The target is a DUF2202 domain-containing protein from Spirosomataceae, possibly a single domain of it: MKNVLIYSALFTLLVFTNSCKDNQNTVSPILSTEVENALKATLEDEYKAQVTYQRILNDFGKDTRPFVNIKSAEVKHANSISNLMNNYNLVVPSNEFDVNEMPTFNTVKEACALGVIAEIANIELYDSYLSLDMPADVRIVFENNRSASLNNHLPAFENCSK

The starting nanobody, numbered sequentially along its chain, is: EVQLQASGGGLVQAGGSLRLSCAASGRTDNINIMAWFRQAPGKEREFVTAISVSNNRKSYTDSVKGRFTISRDNAKNTVYLEMNSLKPEDTAVYYCATFMEGRGRGGIHHLFILYWGQGTQVTVSS

The two are predicted to dock like this:
């Protein structure tokens, strides 16, 4: 389930323990360098997926399935990551991918095969970072985003690529 | 600057087997995924299978599951497509493709760069 409020509640509960009463001396949650890099890399991958799928929508029509639905999901995934970064006082990079640099295809079926490839890469990226020690709020977002790619997006692209 | 060499196609009877290979050469250090596509006469090119270089995660189109197997040679940047229980509808030109990370305009972003090999003909007679 993609519920940022659930993550916020868990985060609030974790942060609330022992730190709310000593404002000037509380240690803010500090991410390891590795977790900061994971947030940046996963955000960049979600941005790339958005723009890749937007190019396909531009070329084949704004309602082309499954691209319209999955591109919308990638926007939500990027937002969940950028919200984590804001909560940890990190600078959130903007989406700098250029739709005109994305690959093009002659048919929707071929474009769906790119979707398969992109989702495999996305799942692998999350898998590589989920081995890190990370706060529960980060882990939940990564697991939810990975689950969407594995259980929803990849099967949808496999089906439209045949 | 990647070159893909697909080979192993030919004529077989229905029920037969073939093994295709695709060797990558040139600048191969950023290859992320290697894949097979096919194009039957009068049809669009379609996805067949892919393998992730880093963890061997595999994907197959439904029509080939259980009959085709993708694998990789760790030493040679080569992928194989083992095709068993071949059917006339498997007749197509088979293309090897690779997806790599590259840099976009300004050198900042990691884009997918798609490279295609030459095709190899597979013909399955009934």
């Amino acid at each position: 389930m993609k519920n940022v409020l659930i993550y916020s509640a868990l985060f609030t509960l974790l942060v609330f323990t022992n730190s709310c009463k000593d404002n000037q001396n509380t240690v803010s949650p500090i991410l390891s360098t590795e977790v900061e890099n994971a947030l940046k890399a996963t955000l960049e991958d979600e941005y790339k997926a958005q723009v890749t799928y937007q190019r396909i929508l531009n070329d084949f029509g704004k309602d082309t399935r499954p691209f319209v639905n999955i591109k919308s999901a990638e926007v939500k995934h990027a937002n969940s990551i950028s919200n984590l970064m804001n909560n940890y006082n990190l600078v959130v990079p903007s989406n700098e991918f250029d739709v005109n640099e994305m690959p093009t295809f002659n048919t929707v079926k071929e474009a769906c095969a790119l979707g398969v490839i992109a989702e495999i890469a996305n799942i692998e990226l999350y898998d590589s970072y989920l081995s890190l020690d990370m706060p529960a709020d980060v882990r939940i977002v990564f697991e939810n985003n990975r689950s969407a790619s594995l259980n929803n997006h990849l099967p949808a692209f496999e089906n439209c690529s045949k | 600057e990647v070159q893909l060499q697909a080979s192993g196609g030919g004529l077989v009877q229905a029920g037969g087997s073939l093994r295709l290979s695709c060797a990558a050469s040139g600048r191969t250090d950023n290859i992320n995924i290697m894949a097979w596509f096919r194009q039957a006469p009068g049809k669009e090119r379609e996805f067949v299978t892919a393998i992730s270089v880093s963890n061997n995660r595999k994907s197959y189109t439904d029509s080939v599951k259980g009959r085709f197997t993708i694998s990789r040679d760790n030493a040679k940047n080569t992928v194989y497509l083992e095709m068993n229980s071949l059917k006339p509808e498997d007749t197509a030109v088979y293309y090897c493709a690779t997806f790599m990370e590259g840099r976009g305009r300004g050198g900042i972003h990691h884009l997918f760069i798609l490279y295609w090999g030459q095709g190899t003909q597979v013909t399955v007679s009934s």

All structures and binding effects described here are computed, not measured.

Binder R57, in CDR2, forms a salt bridge with target D127 and lies near target R146. What does R57T do?

Prediction: The edit is expected to enhance affinity greatly, and this design becomes the current lead. T57 packs against target I120, and in a shifted pose binder N55 hydrogen-bonds to D127. Shedding the repulsion from R146 and adding compact packing may outweigh the lost salt bridge.

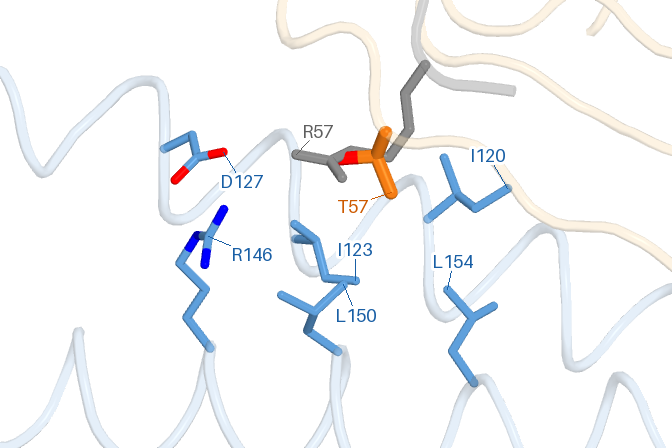
R57T, with the old side chain in gray, the new in orange, and target I120, D127 and R146 among the residues in blue. Only one of the repeated predictions is pictured each time, with dashes for its possible hydrogen bonds; the description keeps to bonds found in a majority of the models.

Binder N32 grazes target E124, F99 rests on target I117, and R105 brushes target E101. How does N32K+F99Y+R105P fare?

Prediction: The set is predicted to impair binding. Y99 keeps the I117 contact, but K32 and P105 find no stable partner. The tyrosine hydroxyl may suit this nonpolar spot poorly, though no edit is isolated.

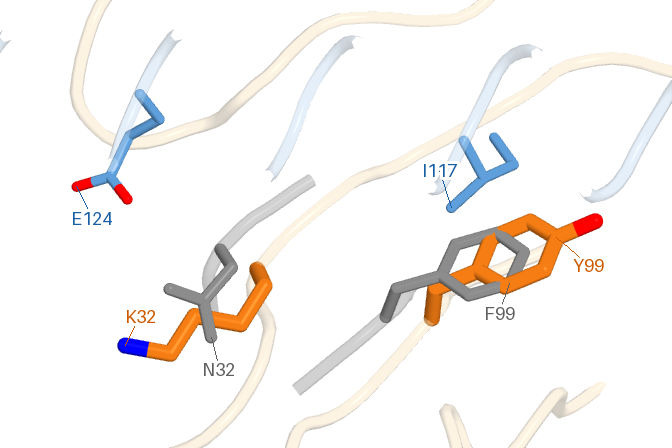
F99Y and N32K, with target I117 and E124.

Binder A50, in CDR2, lightly touches target I117 and I120. What follows from A50W?

Prediction: A large predicted loss follows, with no reliable bound pose. There is probably too little room against the target helix for an indole ring.

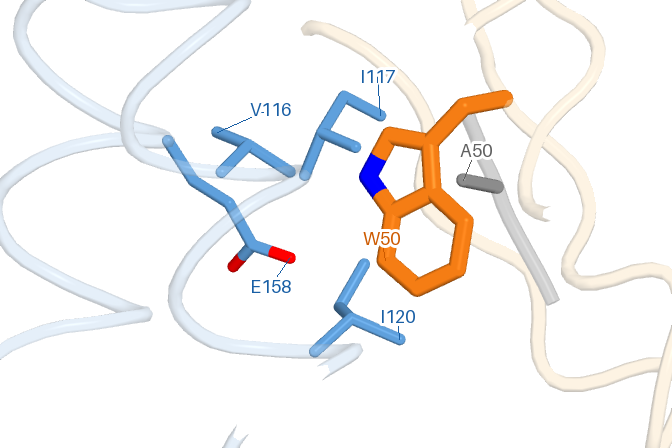
A50W, with target V116, I117, I120 and E158.

Binder S52, also in CDR2, sits at the edge of target I120 and E124. What is the effect of S52V?

Prediction: It is predicted to be strongly deleterious, and the complex cannot be modelled with confidence. Valine adds a branch and removes a hydroxyl able to bond with E124, and either could matter.

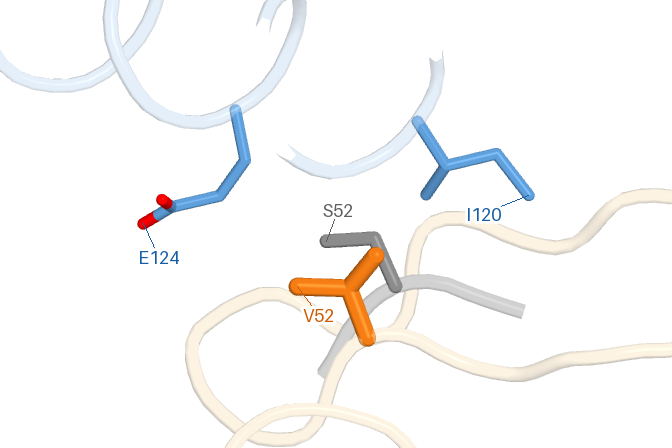
S52V, with target I120 and E124.

Binder N55 lies against target E124 and hydrogen-bonds to target D127. How does N55S compare with the current lead?

Prediction: This edit is expected to hurt binding. S55 still meets E124 but loses the bond to D127, probably because serine is too short to reach.

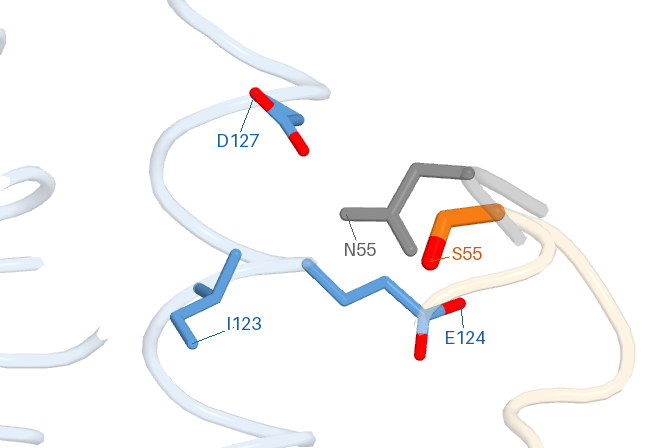
N55S, with target I123, E124 and D127.

Binder I33, in CDR1, packs against target I117, I120 and A121, while K58 grazes target L154 and E158, and R105 brushes target E101. What does I33Y+K58V+R105N do?

Prediction: The step is expected to reduce affinity. Y33 keeps the packing and hydrogen-bonds to target E124, N105 bonds to E101 through backbone, and V58 has no lasting contact. The pose shifts, however, and binder S54 loses its own bond to E124, so the new bonds may not repay the rearrangement.

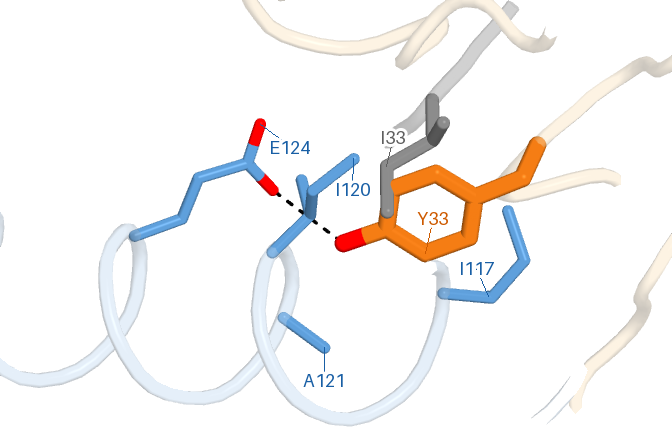
I33Y, with target I117, I120, A121 and E124.

In the binder's CDR3, R105 brushes target E101, while G106 and G107 have no stable target contact. What comes of R105P+G106R+G107T?

Prediction: These edits are predicted to improve binding and are carried forward together in the current lead. None of the new residues holds a steady contact, so contacts do not explain the gain. Adding proline and replacing glycines may stiffen the loop, lowering the cost of ordering it.

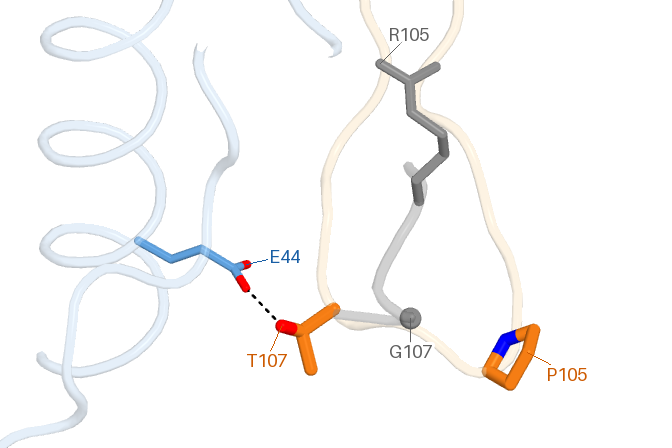
R105P and G107T near target E44, with the old binder laid onto the new pose.

Binder T57 rests on target I120 and F99 on target I117, while I108 has no regular partner. How does T57D+F99W+I108V fare?

Prediction: The result is a large predicted loss, without a dependable pose. Aspartate would put a charge against I120 and near acidic target D127, and tryptophan may crowd I117. Their effects cannot be separated.

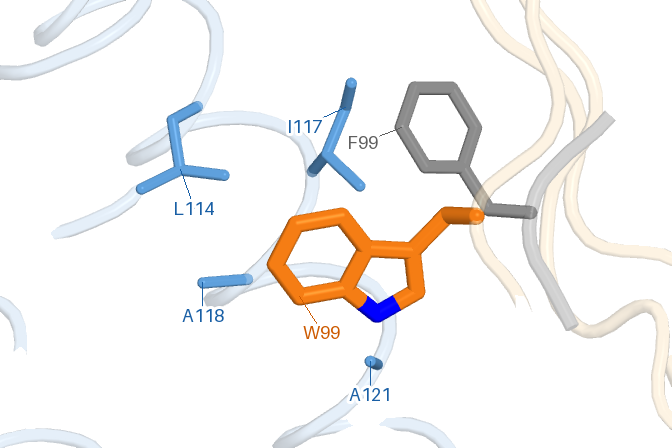
F99W, with target L114, I117, A118 and A121.

Binder H110, in CDR3, makes only glancing contact with target K48. What does H110P change?

Prediction: The edit is predicted to be neutral and is not kept. P110 packs against K48, while binder S54 loses its hydrogen bond to target E124. The changes may offset each other, and histidine seems dispensable here.

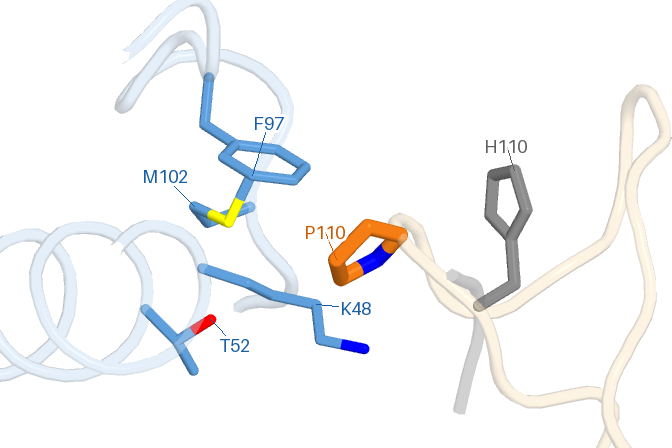
H110P, with target K48, T52, F97 and M102.

Binder S52 hydrogen-bonds to target E124, S59 bonds to target E158 while touching I120 and L154, and L111 rests on target A118. What follows from S52N+S59K+L111F?

Prediction: Together they are expected to reduce affinity sharply, and no trustworthy pose emerges. Each enlarges a side chain already in contact, so crowding is plausible, even though lysine complements the charge of E158.

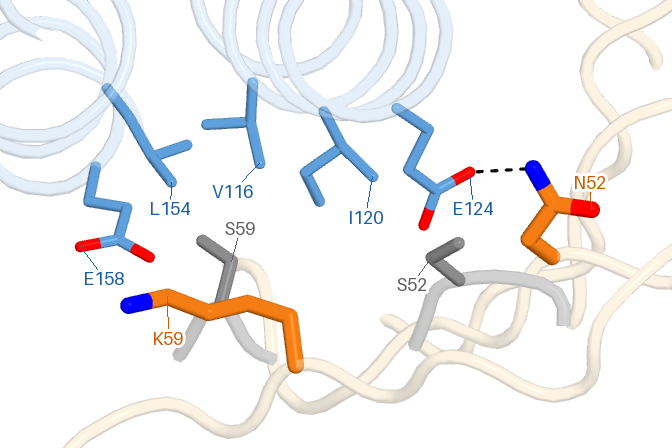
S59K and S52N, with target I120, E124, L154 and E158.

Binder N32 grazes target E124, F99 rests on target I117, and L111 on target A118. What is the effect of N32K+F99Y+L111V?

Prediction: The combination is predicted to impair binding severely. K32 and Y99 keep the old contacts, but V111 leaves A118 and only skims target K48 and M102. N32K+F99Y appeared earlier in a milder loss, which hints that leucine's reach matters, although the designs also differ elsewhere in CDR3.

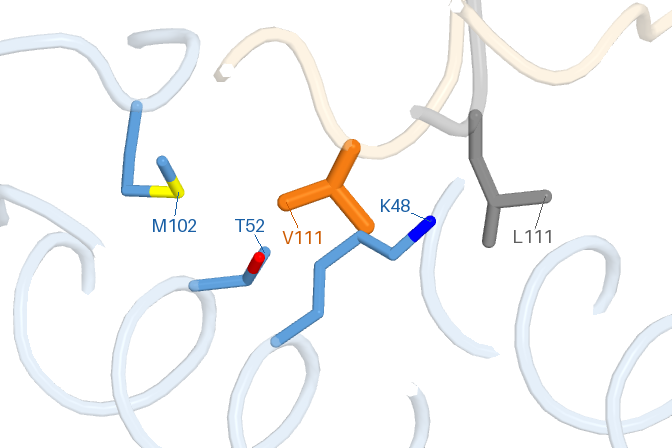
L111V near target K48, T52 and M102, with the old binder laid onto the new pose.

Binder I33 sits against target I117, I120 and A121. What does I33V do?

Prediction: Removing this one carbon is predicted to be strongly deleterious. V33 touches the same residues, but the pose shifts and binder T61 loses its hydrogen bonds to target S161 and K162. Isoleucine may fill the space that sets the binder's angle on the helix.

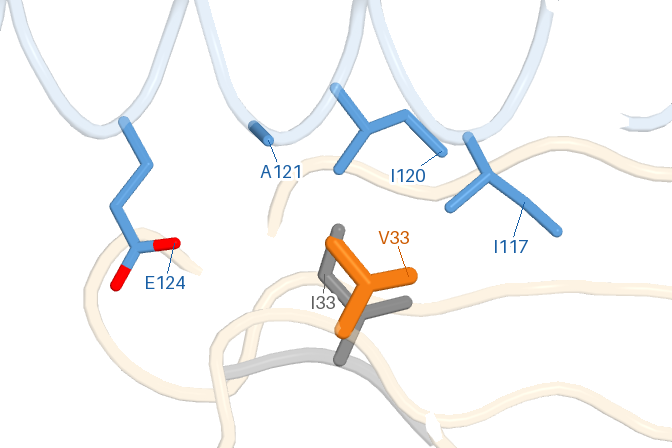
I33V, with target I117, I120, A121 and E124.

Binder N32 grazes target E124, I33 covers target I117, I120 and A121, and L111 meets target A118. How does N32L+I33R+L111Y compare?

Prediction: A large predicted loss leaves no credible pose. Placing arginine's charge on a hydrophobic patch is a likely cause, though the other edits may contribute.

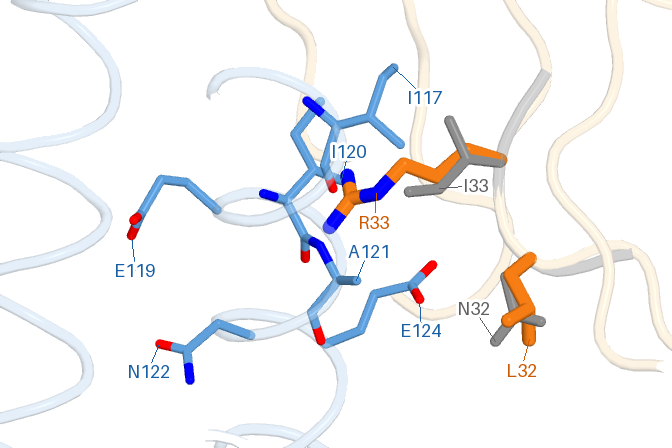
I33R and N32L near target I117, I120, A121 and E124, with the variant laid onto the earlier design's pose.

Binder A35, in CDR1, is just within reach of target I117. What comes of A35W?

Prediction: It is expected to hurt binding badly, and the binder cannot be placed with confidence. As at binder position 50, a light contact probably does not mean spare room. Tryptophan could clash with the helix or the nanobody itself.

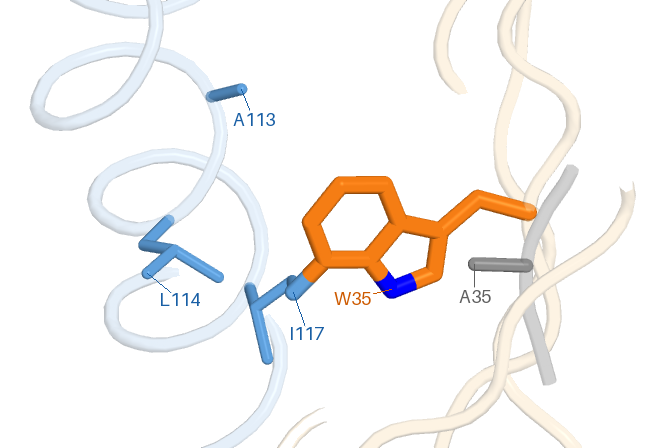
A35W, with target A113, L114 and I117.

Binder F99 rests on target I117, I108 has no stable contact, and H109 skims target E44 and K48. What does F99Y+I108G+H109L do?

Prediction: This step is predicted to be deleterious. Y99 stays on I117, G108 remains free, and L109 packs against target E96 and F97. Binder T61 loses its bonds to target S161 and K162, so the new CDR3 packing may come at the expense of framework contacts.

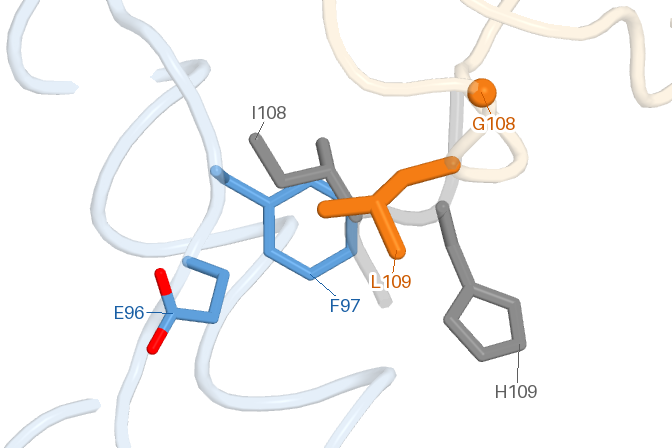
H109L and I108G near target E96 and F97, with the old binder laid onto the new pose.

Binder S54 hydrogen-bonds to target E124, S59 bonds to target E158 beside I120 and L154, and F99 lies on target I117. How does S54Y+S59R+F99R fare?

Prediction: The set is expected to reduce affinity. Y54 spreads over target E124, D127 and S128, R59 forms a salt bridge with E158, and R99 lies on target I117 and A121. Yet the pose shifts and binder E46 loses its salt bridge with target K109. That loss, or arginine's charge on a nonpolar surface, may outweigh the additions.

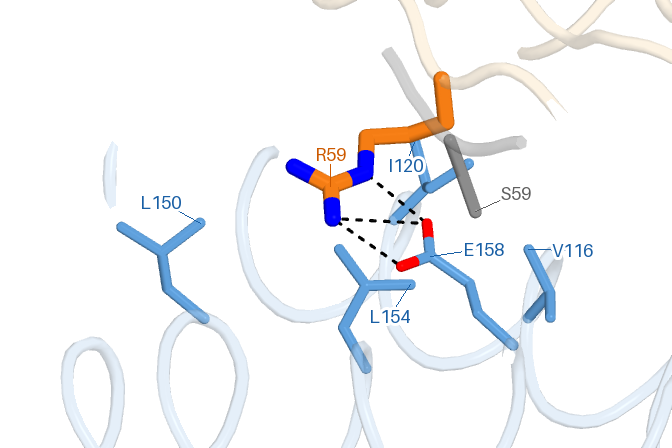
S59R, with target I120, L150, L154 and E158.

Binder A50 makes light contact with target I117 and I120. What is the effect of A50P?

Prediction: Proline is predicted to impair binding greatly, with no reliable pose. It may distort the strand leading into CDR2. Alongside A50W, this suggests the site needs both a small side chain and an ordinary backbone.

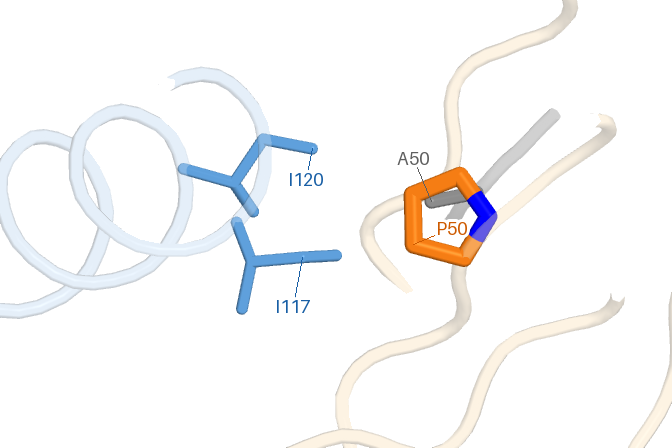
A50P, with target I117 and I120.

Binder N55 touches target E124 and bonds to D127, T57 rests on target I120, and F99 on target I117. What follows from N55T+T57V+F99M?

Prediction: The outcome is a predicted loss. All the new residues keep their packing partners, but T55 lacks the bond to D127. This echoes N55S and supports a role for asparagine's reach, without clearing the other edits.

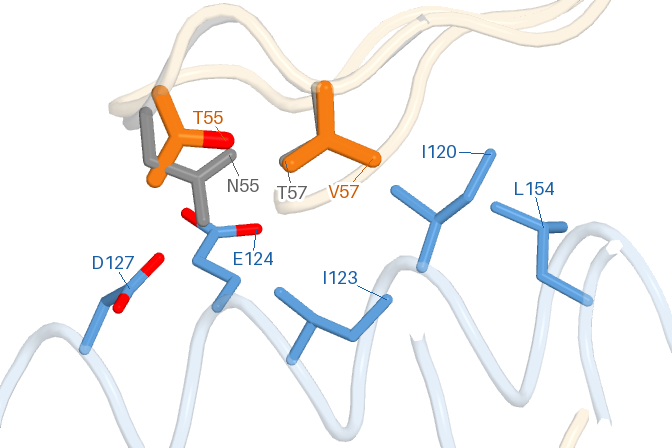
N55T and T57V, with target I120, E124, D127 and L154.

The best design overall carries R57T+R105P+G106R+G107T and is predicted to bind far better than the start, with a confidently modelled interface: EVQLQASGGGLVQAGGSLRLSCAASGRTDNINIMAWFRQAPGKEREFVTAISVSNNTKSYTDSVKGRFTISRDNAKNTVYLEMNSLKPEDTAVYYCATFMEGRGPRTIHHLFILYWGQGTQVTVSS

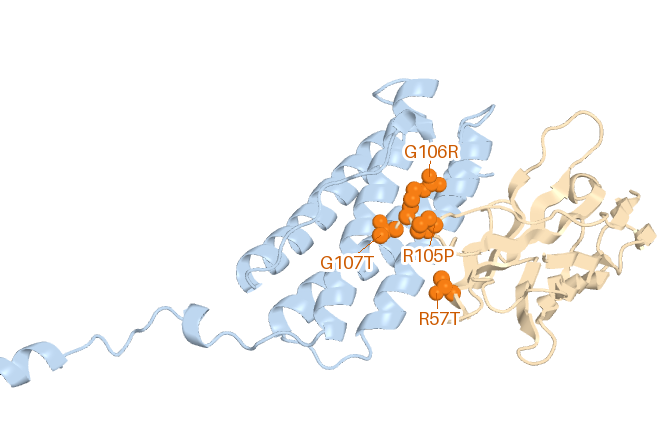
The whole final complex, with the target in pale blue, the binder in pale orange, and side chains that differ from the start as orange spheres.

The predictions favor a close fit to the target's hydrophobic helix face. Binder I33 covers target I117, I120 and A121, supported by binder F47 on A113 and V116, F99 on I117, and L111 on A118. Small, uncharged threonine at binder position 57 suits I120, and binder positions 35 and 50 are best left as alanine.

Around this patch, the models favor compact hydrogen-bond donors for the target's acids: binder S52 and S54 for E124, N55 for D127, and S59 for E158. The framework adds salt bridges from binder E46 to target K109 and binder K65 to target E158, while binder T61 bonds to target S161 and K162. In CDR3, P105, R106 and T107 are favored as a group, possibly for loop shape.

The predictions argue against tryptophan at binder positions 35 and 50, proline at 50, valine at 33 or 52, and shorter residues at 55. Charges on the hydrophobic patch and replacements for F99 or L111 also look unfavorable, though these were tested only in combination. Added contacts are not expected to help if they unsettle the rest of the interface.